# Reading an antibody interface with a helix-turn-helix protein

The starting design is an antibody Fv whose heavy-chain and light-chain loops rest against the helices and connecting loops of its target, a helix-turn-helix domain-containing protein from Gammaproteobacteria. All structures and binding effects described here are computed predictions, and none is a laboratory measurement.

Target sequence: MSHDSPLPLRLRQARERKGLSQRRLGLNAGLDELSASPRINHYERGRHAPDYSTLSRLAWVLEVPVAFFYAGEDELADWLLLWQEVPQPVRQQTLAELRAHRDEE

Starting design: VH: DVQLQESGPGLVKPSQSLSLTCTVTGYIITSVDLLNWIRQFPGNKLEWMGYIFYFGETFYNPSLKSRISITRDTSKNQFFLQLNSVTTEDTATYYCAIQRFRKTYWGQGTLVTVSA VL: DIVLTQSPTIMSVSPGEKVTLTCSASSSVDGVLFYWYQQKPGSSPKVWIYSTSNLASGVPARFSGSGSGTSYSLTISSMEAEDAASYFCLQQIIPYATFGGGTKLELK

Co-folded model of the target and the binder:
């Protein structure tokens, strides 16, 4: 069912990185007080997937891009976290360099 | 160099609507950004008015909820405030702000005066 | 809805004095989304401290923040002339963002 998705693992990783309990994460992301902890727990156990709106609020609280939750490789996950901190001019230079490498074989 | 610029009429009559545009340059609004409107009254009190997520979900100050609308146009790198049925108590300096993780970018503010 | 109360409203301090500004919340606020802003006359507010205790870029090391629950503080270990400004606390737990009423810090 949801065992194929990296989202449960990535959500727990991001939450633990911020030092938040499941309840605190849910409350900060605007989940109802009675459902905050159970809903985060269900997401982290792979029982339910959050909709995009809920996931976007969780991402904002956790200071990660939404794409982070779908990174199947640890290196890609780390790249996504670093990339969000890269200034736009450096991003442009990096993209140009990567494209040039791909185009040259 | 990130710049936010508020634009709109500086004078509005009571019972009319106040409409402001925040134009963002040097920065492209992305899904990690929270788009805010804040006002500062004479006497320096700050009031958070509301914000909109990149994907469109909005949250408003309950005191304004019946009168406020915040929207965005990501293709133009802009977001907007509309405040209906204004009174003289809505006279304030209006700021737009983008909040991305630990960084917040503010406009320089625009004074809107509500008077007959 | 959460009310943030800042005291004192105005504080006058001499150079070199320790300054402590406080912000009280009407109910518990998570420190992860708790901020301090500095505003000088004629300028927009700037994030000064984020997540309770982290200094924004360019903020001098003499500043510190602390707190949890309903009680938060901003401390300046030794007042300097450039620190004279208005300071606002903010909490940003979805769905609300709430500013405190502000403390104007003046140099004696």
């Amino acid at each position: 069912m949801s065992h194929d998705s990296p989202l449960p693992l990535r959500l727990r990783q991001a939450r633990e990185r911020k030092g938040l309990s499941q309840r605190r994460l849910g409350l900060n992301a605007g989940l109802d007080e009675l459902s905050a902890s159970p809903r985060i727990n269900h997401y982290e156990r792979g029982r339910h997937a959050p909709d995009y709106s809920t996931l976007s609020r969780l991402a904002w609280v956790l200071e990660v891009p939404v794409a982070f939750f779908y990174a199947g490789e640890d290196e890609l996950a780390d790249w996504l976290l670093l990339w969000q901190e890269v200034p736009q001019p450096v991003r442009q230079q990096t993209l140009a360099e990567l494209r040039a490498h791909r185009d040259e074989e | 160099d990130v710049q936010l610029q508020e634009s709109g009429p500086g004078l509005v009559k009571p019972s009319q609507s106040l409409s402001l545009t925040c134009t963002v340059t040097g920065y492209i609004i992305t899904s990690v950004d929270l788009l805010n409107w804040i006002r500062q009254f004479p006497g320096n009190k700050l009031e958070w008015m509301g914000y909109i997520f990149y994907f469109g979900e909005t949250f408003y100050n309950p005191s304004l909820k019946s009168r406020i609308s915040i929207t965005r146009d990501t293709s133009k790198n802009q977001f907007f405030l509309q405040l209906n049925s204004v009174t003289t108590e809505d006279t304030a300096t209006y700021y737009c702000a983008i909040q991305r993780f630990r960084k917040t970018y503010w406009g320089q503010g625009t004074l809107v005066t509500v008077s007959a | 809805d959460i009310v943030l109360t800042q005291s004192p409203t105005i504080m006058s301090v001499s150079p070199g004095e320790k300054v402590t500004l406080t912000c009280s919340a009407s109910s518990s606020v998570d420190g992860v989304l708790f901020y301090w802003y500095q505003q000088k006359p004629g300028s927009s507010p700037k994030v000064w401290i984020y997540s309770t205790s982290n200094l924004a870029s360019g903020v001098p090391a003499r500043f510190s923040g602390s707190g949890s629950g309903t009680s938060y503080s901003l401390t300046i270990s030794s007042m300097e002339a450039e620190d004279a400004a208005s300071y606002f606390c903010l909490q940003q737990i979805i769905p609300y963002a709430t500013f405190g009423g502000g403390t104007k810090l003046e140099l004696k």

Numbering runs sequentially along each chain rather than following an antibody scheme.

Target Trp60 lies at the centre, surrounded by heavy-chain Leu34, Phe53 and Gln99 and light-chain Leu33, Gln92 and Ile94. CDR-H2 covers target Tyr52, Ser53 and Arg57, CDR-H3 reaches target Glu63, and CDR-L1 meets target Leu20, Arg24 and Asn28. Each variant is made from, and compared with, the best design so far, called the incumbent.

## 1. Heavy-chain F53L

What happens when F53L trades an aromatic ring in CDR-H2 for leucine? Predicted binding is about the same, and the starting design stays. Phe53 lies against target Arg57 and Trp60, whereas leucine finds no lasting partner. Heavy-chain Phe55, Glu57 and Phe59 also lose contacts, while heavy-chain Phe101 gains one with target Trp60, which may partly compensate.

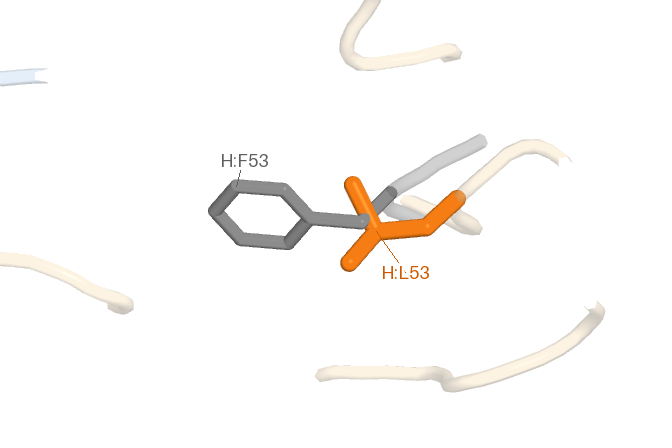
Heavy-chain F53L is shown with the old binder laid onto the new pose, the old side chain gray and the new orange; target residues, blue in close-ups, are too distant to appear here. Throughout, dashed lines are the polar contacts of just the one model drawn; the text counts only contacts that most of the models share.

## 2. Heavy-chain Y27I

How does Y27I fare in CDR-H1? The modelled interaction gets weaker, so tyrosine stays. Tyr27 only grazes target Gln88, and the isoleucine cannot be placed reliably. So faint a contact hardly explains the loss, though the ring might help support the loop.

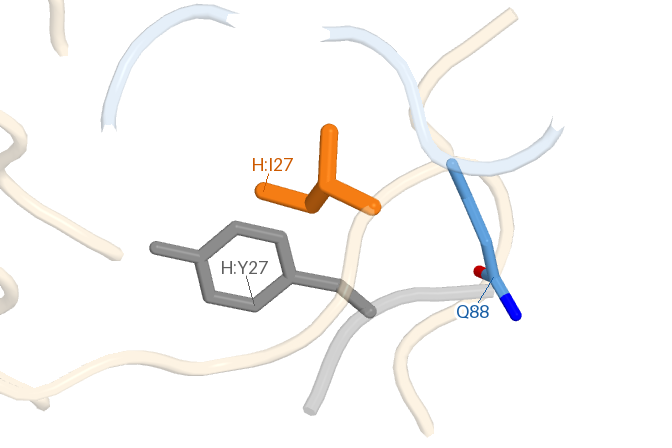
Heavy-chain Y27I is shown with target Gln88.

## 3. Heavy-chain F101T

What does F101T, a small polar substitution in CDR-H3, do? It leaves expected affinity essentially unchanged and is not kept. Phenylalanine rests on target Glu63 and Val64; threonine meets target Trp60 and Glu63 and hydrogen-bonds to the latter. The backbone of heavy-chain Val32 also gains a hydrogen bond to target Trp60. These gains may roughly repay the loss of the ring.

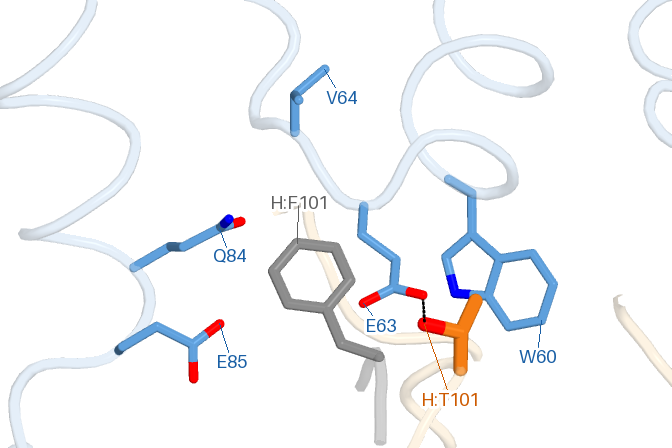
Heavy-chain F101T appears with target Trp60, Glu63, Val64, Gln84 and Glu85.

## 4. Heavy-chain G26Q

Does adding a side chain to CDR-H1 with G26Q matter? Predicted binding holds level, and the incumbent remains. Gly26 just brushes target Gln88, and glutamine makes no consistent contact, suggesting that the added atoms lie outside the interface.

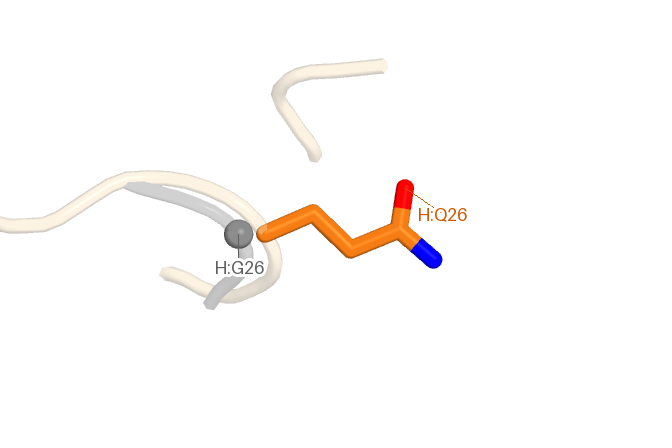
Heavy-chain G26Q is shown with no target residue near enough to draw.

## 5. Light-chain I93V

What follows when I93V shortens a CDR-L3 side chain by one carbon? The substitution is expected to reduce affinity and is dropped. Isoleucine sits against target Asn28, while valine only skims target Leu27 and Asn28. Light-chain Asp30 gains packing on target Arg24, but apparently too little to make up for the shorter reach.

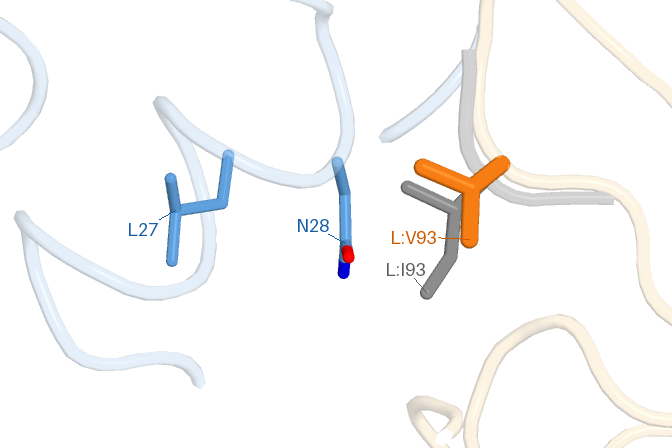
Light-chain I93V is shown beside target Leu27 and Asn28.

## 6. Light-chain V32L

And when V32L lengthens a CDR-L1 side chain by one carbon? Predicted binding is stronger, and this variant becomes the incumbent. Valine touches target Leu20; leucine keeps that hydrophobic contact and extends to target Asn28, plausibly filling the space better.

Other contacts shift too. Heavy-chain Ile28 picks up target Gln88, light-chain Leu33 and Gln92 lose their respective packing on target Asn28 and Trp60, and light-chain Ile94 loses its backbone hydrogen bond with target Asn28.

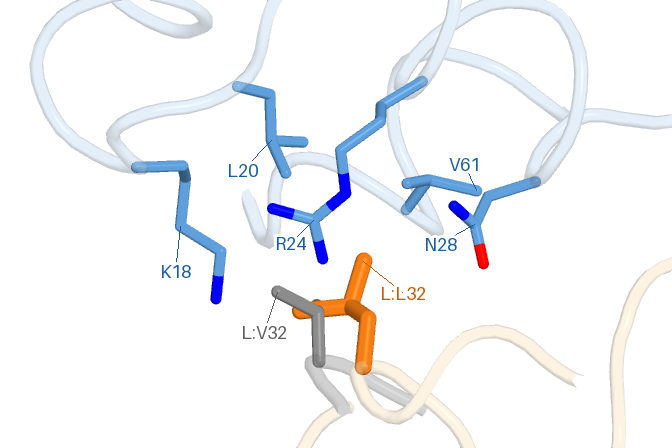
Light-chain V32L appears among target Lys18, Leu20, Arg24, Asn28 and Val61.

## 7. Heavy-chain F101R

What comes of putting a positive charge into CDR-H3 with F101R? The modelled interaction gets stronger, and the substitution joins light-chain V32L in the incumbent. Before the change, Phe101 lies against target Glu63, Val64 and Gln84. Arginine runs along target Trp60, Val61 and Glu63, forming a hydrogen bond to the Val61 backbone and a salt bridge with Glu63. Light-chain Leu33 also regains target Asn28.

Threonine bonded to the same glutamate without a net gain, so arginine's reach and charge probably make the difference, despite the like charge of nearby target Lys18.

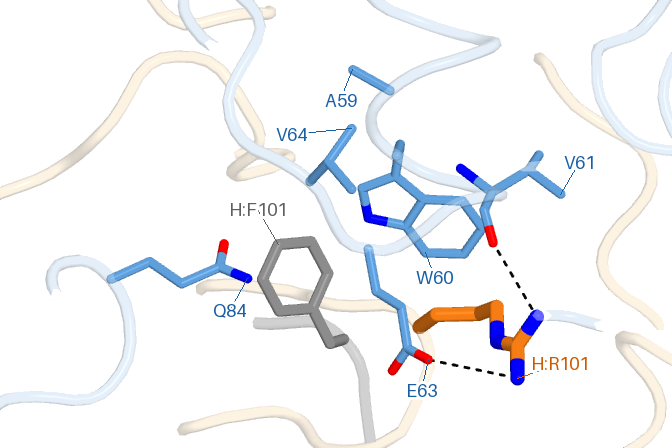
Heavy-chain F101R is shown with target Ala59, Trp60, Val61, Glu63, Val64 and Gln84.

## 8. Heavy-chain G26T

How does CDR-H1 respond to the branched side chain of G26T? Computed binding scarcely moves, so glycine stays. Its glancing contact with target Gln88 gives way to a threonine with no stable partner, much as happened with glutamine.

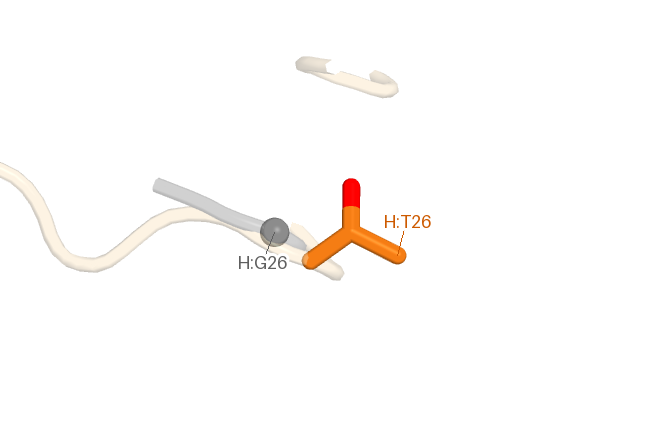
Heavy-chain G26T is shown with no target residue in drawing range.

## 9. Light-chain L32T

What if L32T makes this CDR-L1 position smaller and polar? Predicted binding is far weaker, and leucine is retained. Threonine still touches target Leu20 but replaces the packing on target Asn28 with a hydrogen bond. A hydroxyl must give up water to form such a bond, and the exchange seems a poor substitute for leucine's nonpolar bulk.

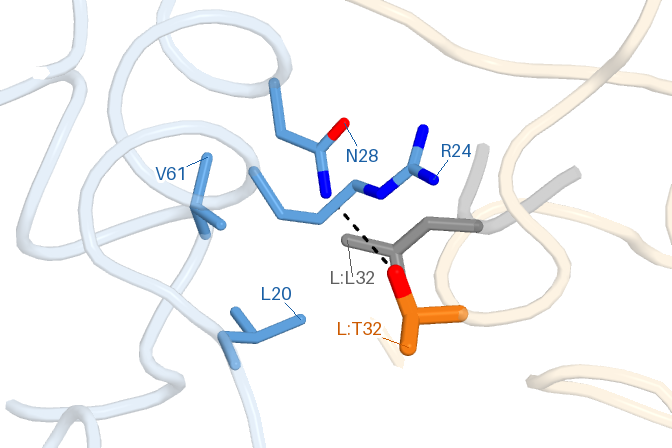
Light-chain L32T appears with target Leu20, Arg24, Asn28 and Val61.

## 10. Light-chain G31L

What does G31L do one position earlier in CDR-L1? It is expected to reduce affinity sharply and is discarded. Glycine and leucine alike only brush target Arg24. Light-chain Leu32 loses its packing on target Asn28 as light-chain Asp30 gains it, and heavy-chain Arg100 gains a hydrogen bond to the backbone of target Gln84. Glycine may permit a loop shape that positions its neighbour, though the contacts alone do not account for so large a loss.

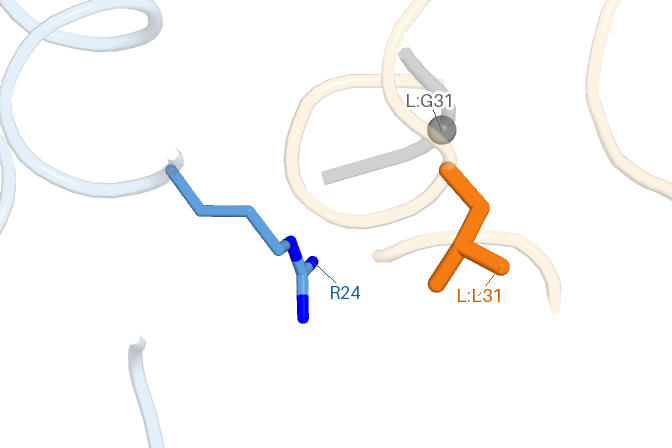
Light-chain G31L is shown beside target Arg24.

## 11. Light-chain Y35Q

Where does Y35Q, exchanging a CDR-L1 ring for an amide, leave the design? The modelled interaction gets weaker, and tyrosine remains. Tyr35 lightly touches target Trp60, while glutamine holds no contact. Hydrogen bonds appear between heavy-chain Arg100 and the backbone of target Gln84, and between the backbones of light-chain Ile94 and target Gly30, without rescuing the variant. Perhaps the ring braces the residues around the tryptophan.

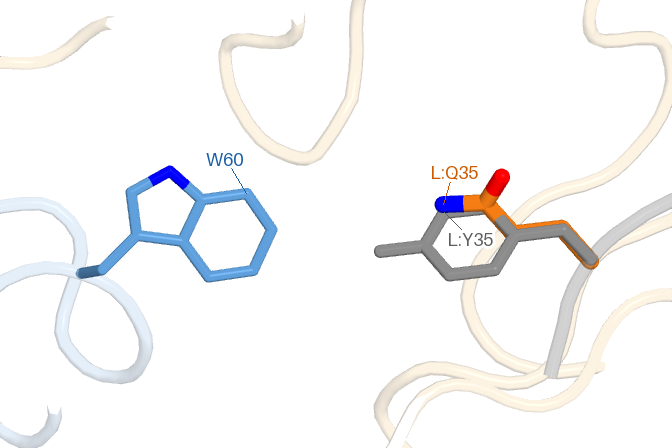
Light-chain Y35Q is shown with target Trp60.

## 12. Light-chain L32H

How does the imidazole ring of L32H compare with leucine in CDR-L1? Predicted binding is much weaker, so the incumbent stands. Histidine keeps the contact with target Leu20 but loses target Asn28. Taken with valine and threonine, this suggests that the site favors both nonpolar character and sufficient reach.

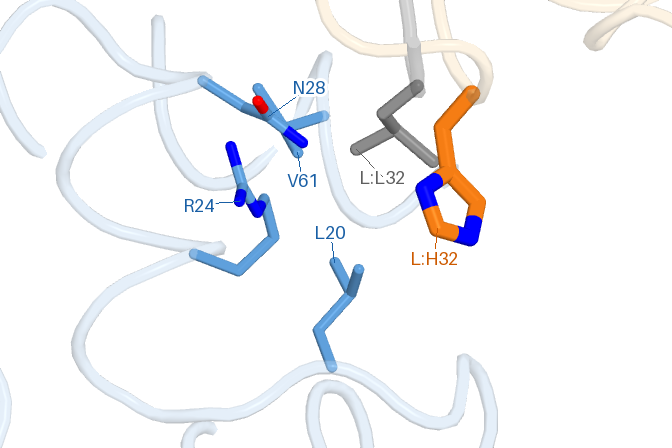
Light-chain L32H appears among target Leu20, Arg24, Asn28 and Val61.

## 13. Heavy-chain F53Y

What does the extra hydroxyl of F53Y do in CDR-H2? Expected affinity is about the same, and phenylalanine is kept. In the incumbent it rests on target Ser56 and Arg57; tyrosine retains only Ser56, while light-chain Asp30 gains packing on target Asn28. Since leucine was also neutral, this position appears fairly tolerant.

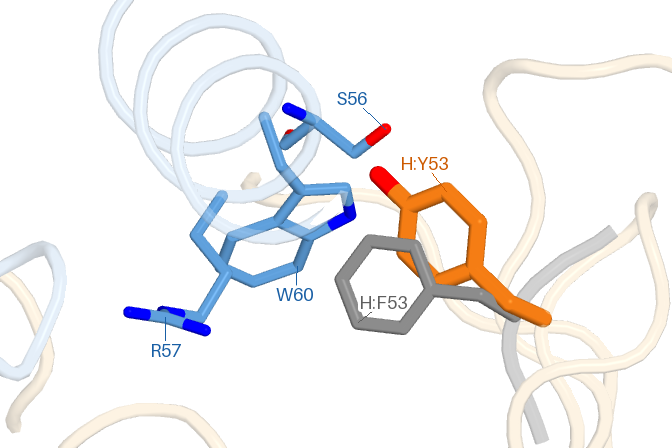
Heavy-chain F53Y is shown with target Ser56, Arg57 and Trp60.

## 14. Heavy-chain R100K

Does it matter which base CDR-H3 carries, as in R100K? The modelled interaction is effectively unchanged, and arginine stays. Here arginine only skims target Trp60, Gln84 and Glu85, and lysine skims Trp60 alone, so there is probably little to lose. Around target Gln88, heavy-chain Tyr27 gains packing and heavy-chain Ile28 swaps packing for a backbone hydrogen bond.

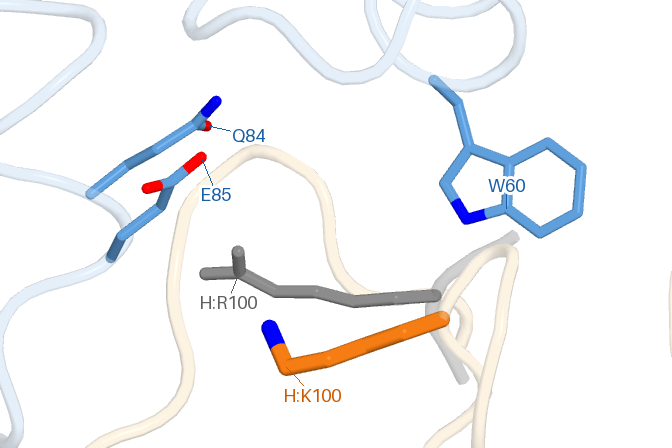
Heavy-chain R100K appears with target Trp60, Gln84 and Glu85.

## 15. Heavy-chain F55S

What happens when F55S replaces a CDR-H2 ring with a small polar side chain? The substitution is expected to enhance affinity and is carried forward. Serine, like phenylalanine, lies against target Tyr52, so the local contact explains little.

Elsewhere, heavy-chain Ser31 now packs against target Val66 and hydrogen-bonds to its backbone. Heavy-chain Glu57 gains packing on target Arg57 but loses its hydrogen bond to target Ser53. Heavy-chain Ile28 leaves target Gln88, and light-chain Ile94 leaves target Trp60. Removing bulk may let the heavy chain settle into a better position.

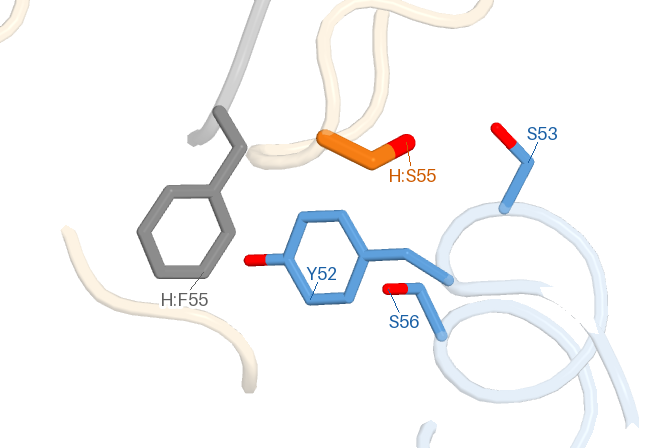
Heavy-chain F55S is shown with target Tyr52, Ser53 and Ser56.

## The resulting design

The best design combines light-chain V32L with heavy-chain F101R+F55S. Its predicted binding is far stronger than that of the starting design, and its interface is modelled with moderate confidence.

Final design: VH: DVQLQESGPGLVKPSQSLSLTCTVTGYIITSVDLLNWIRQFPGNKLEWMGYIFYSGETFYNPSLKSRISITRDTSKNQFFLQLNSVTTEDTATYYCAIQRRRKTYWGQGTLVTVSA VL: DIVLTQSPTIMSVSPGEKVTLTCSASSSVDGLLFYWYQQKPGSSPKVWIYSTSNLASGVPARFSGSGSGTSYSLTISSMEAEDAASYFCLQQIIPYATFGGGTKLELK

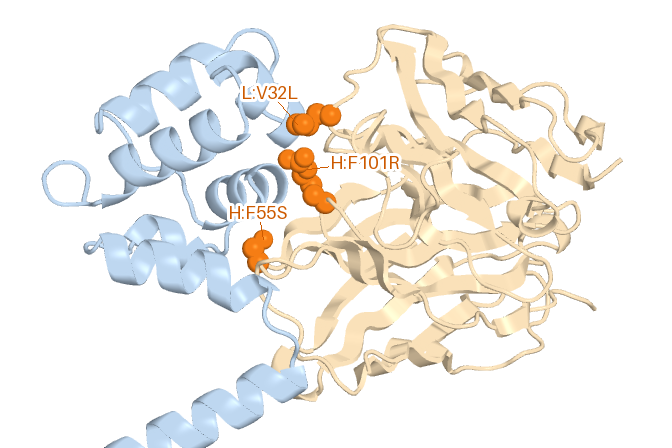
The whole final complex is shown with the target pale blue, the binder pale orange and the side chains that differ from the start as orange spheres.

## What does this target want from a binder?

The predictions favor nonpolar packing across target Leu20 and Asn28. That means leucine at light-chain 32, glycine beside it at 31, and isoleucine rather than valine at light-chain 93. At heavy-chain 101 they favor arginine, long enough to lie along target Trp60 and Val61 and charged to pair with target Glu63. At heavy-chain 55, facing target Tyr52, serine is preferred to phenylalanine.

The modelled interface also rests on heavy-chain Leu34 and Gln99 and light-chain Leu33 around target Trp60. Salt bridges join light-chain Asp30 to target Arg24, heavy-chain Glu57 to target Arg57, and heavy-chain Arg102 to target Glu63. None of these binder positions was varied, so their importance is inferred from contacts alone.

The substitutions tried at heavy-chain 26, 53 and 100 make little predicted difference. The predictions argue most strongly against polar residues at light-chain 32 and bulk at light-chain 31. They also favor keeping heavy-chain Tyr27 and light-chain Tyr35, however lightly those rings touch the target.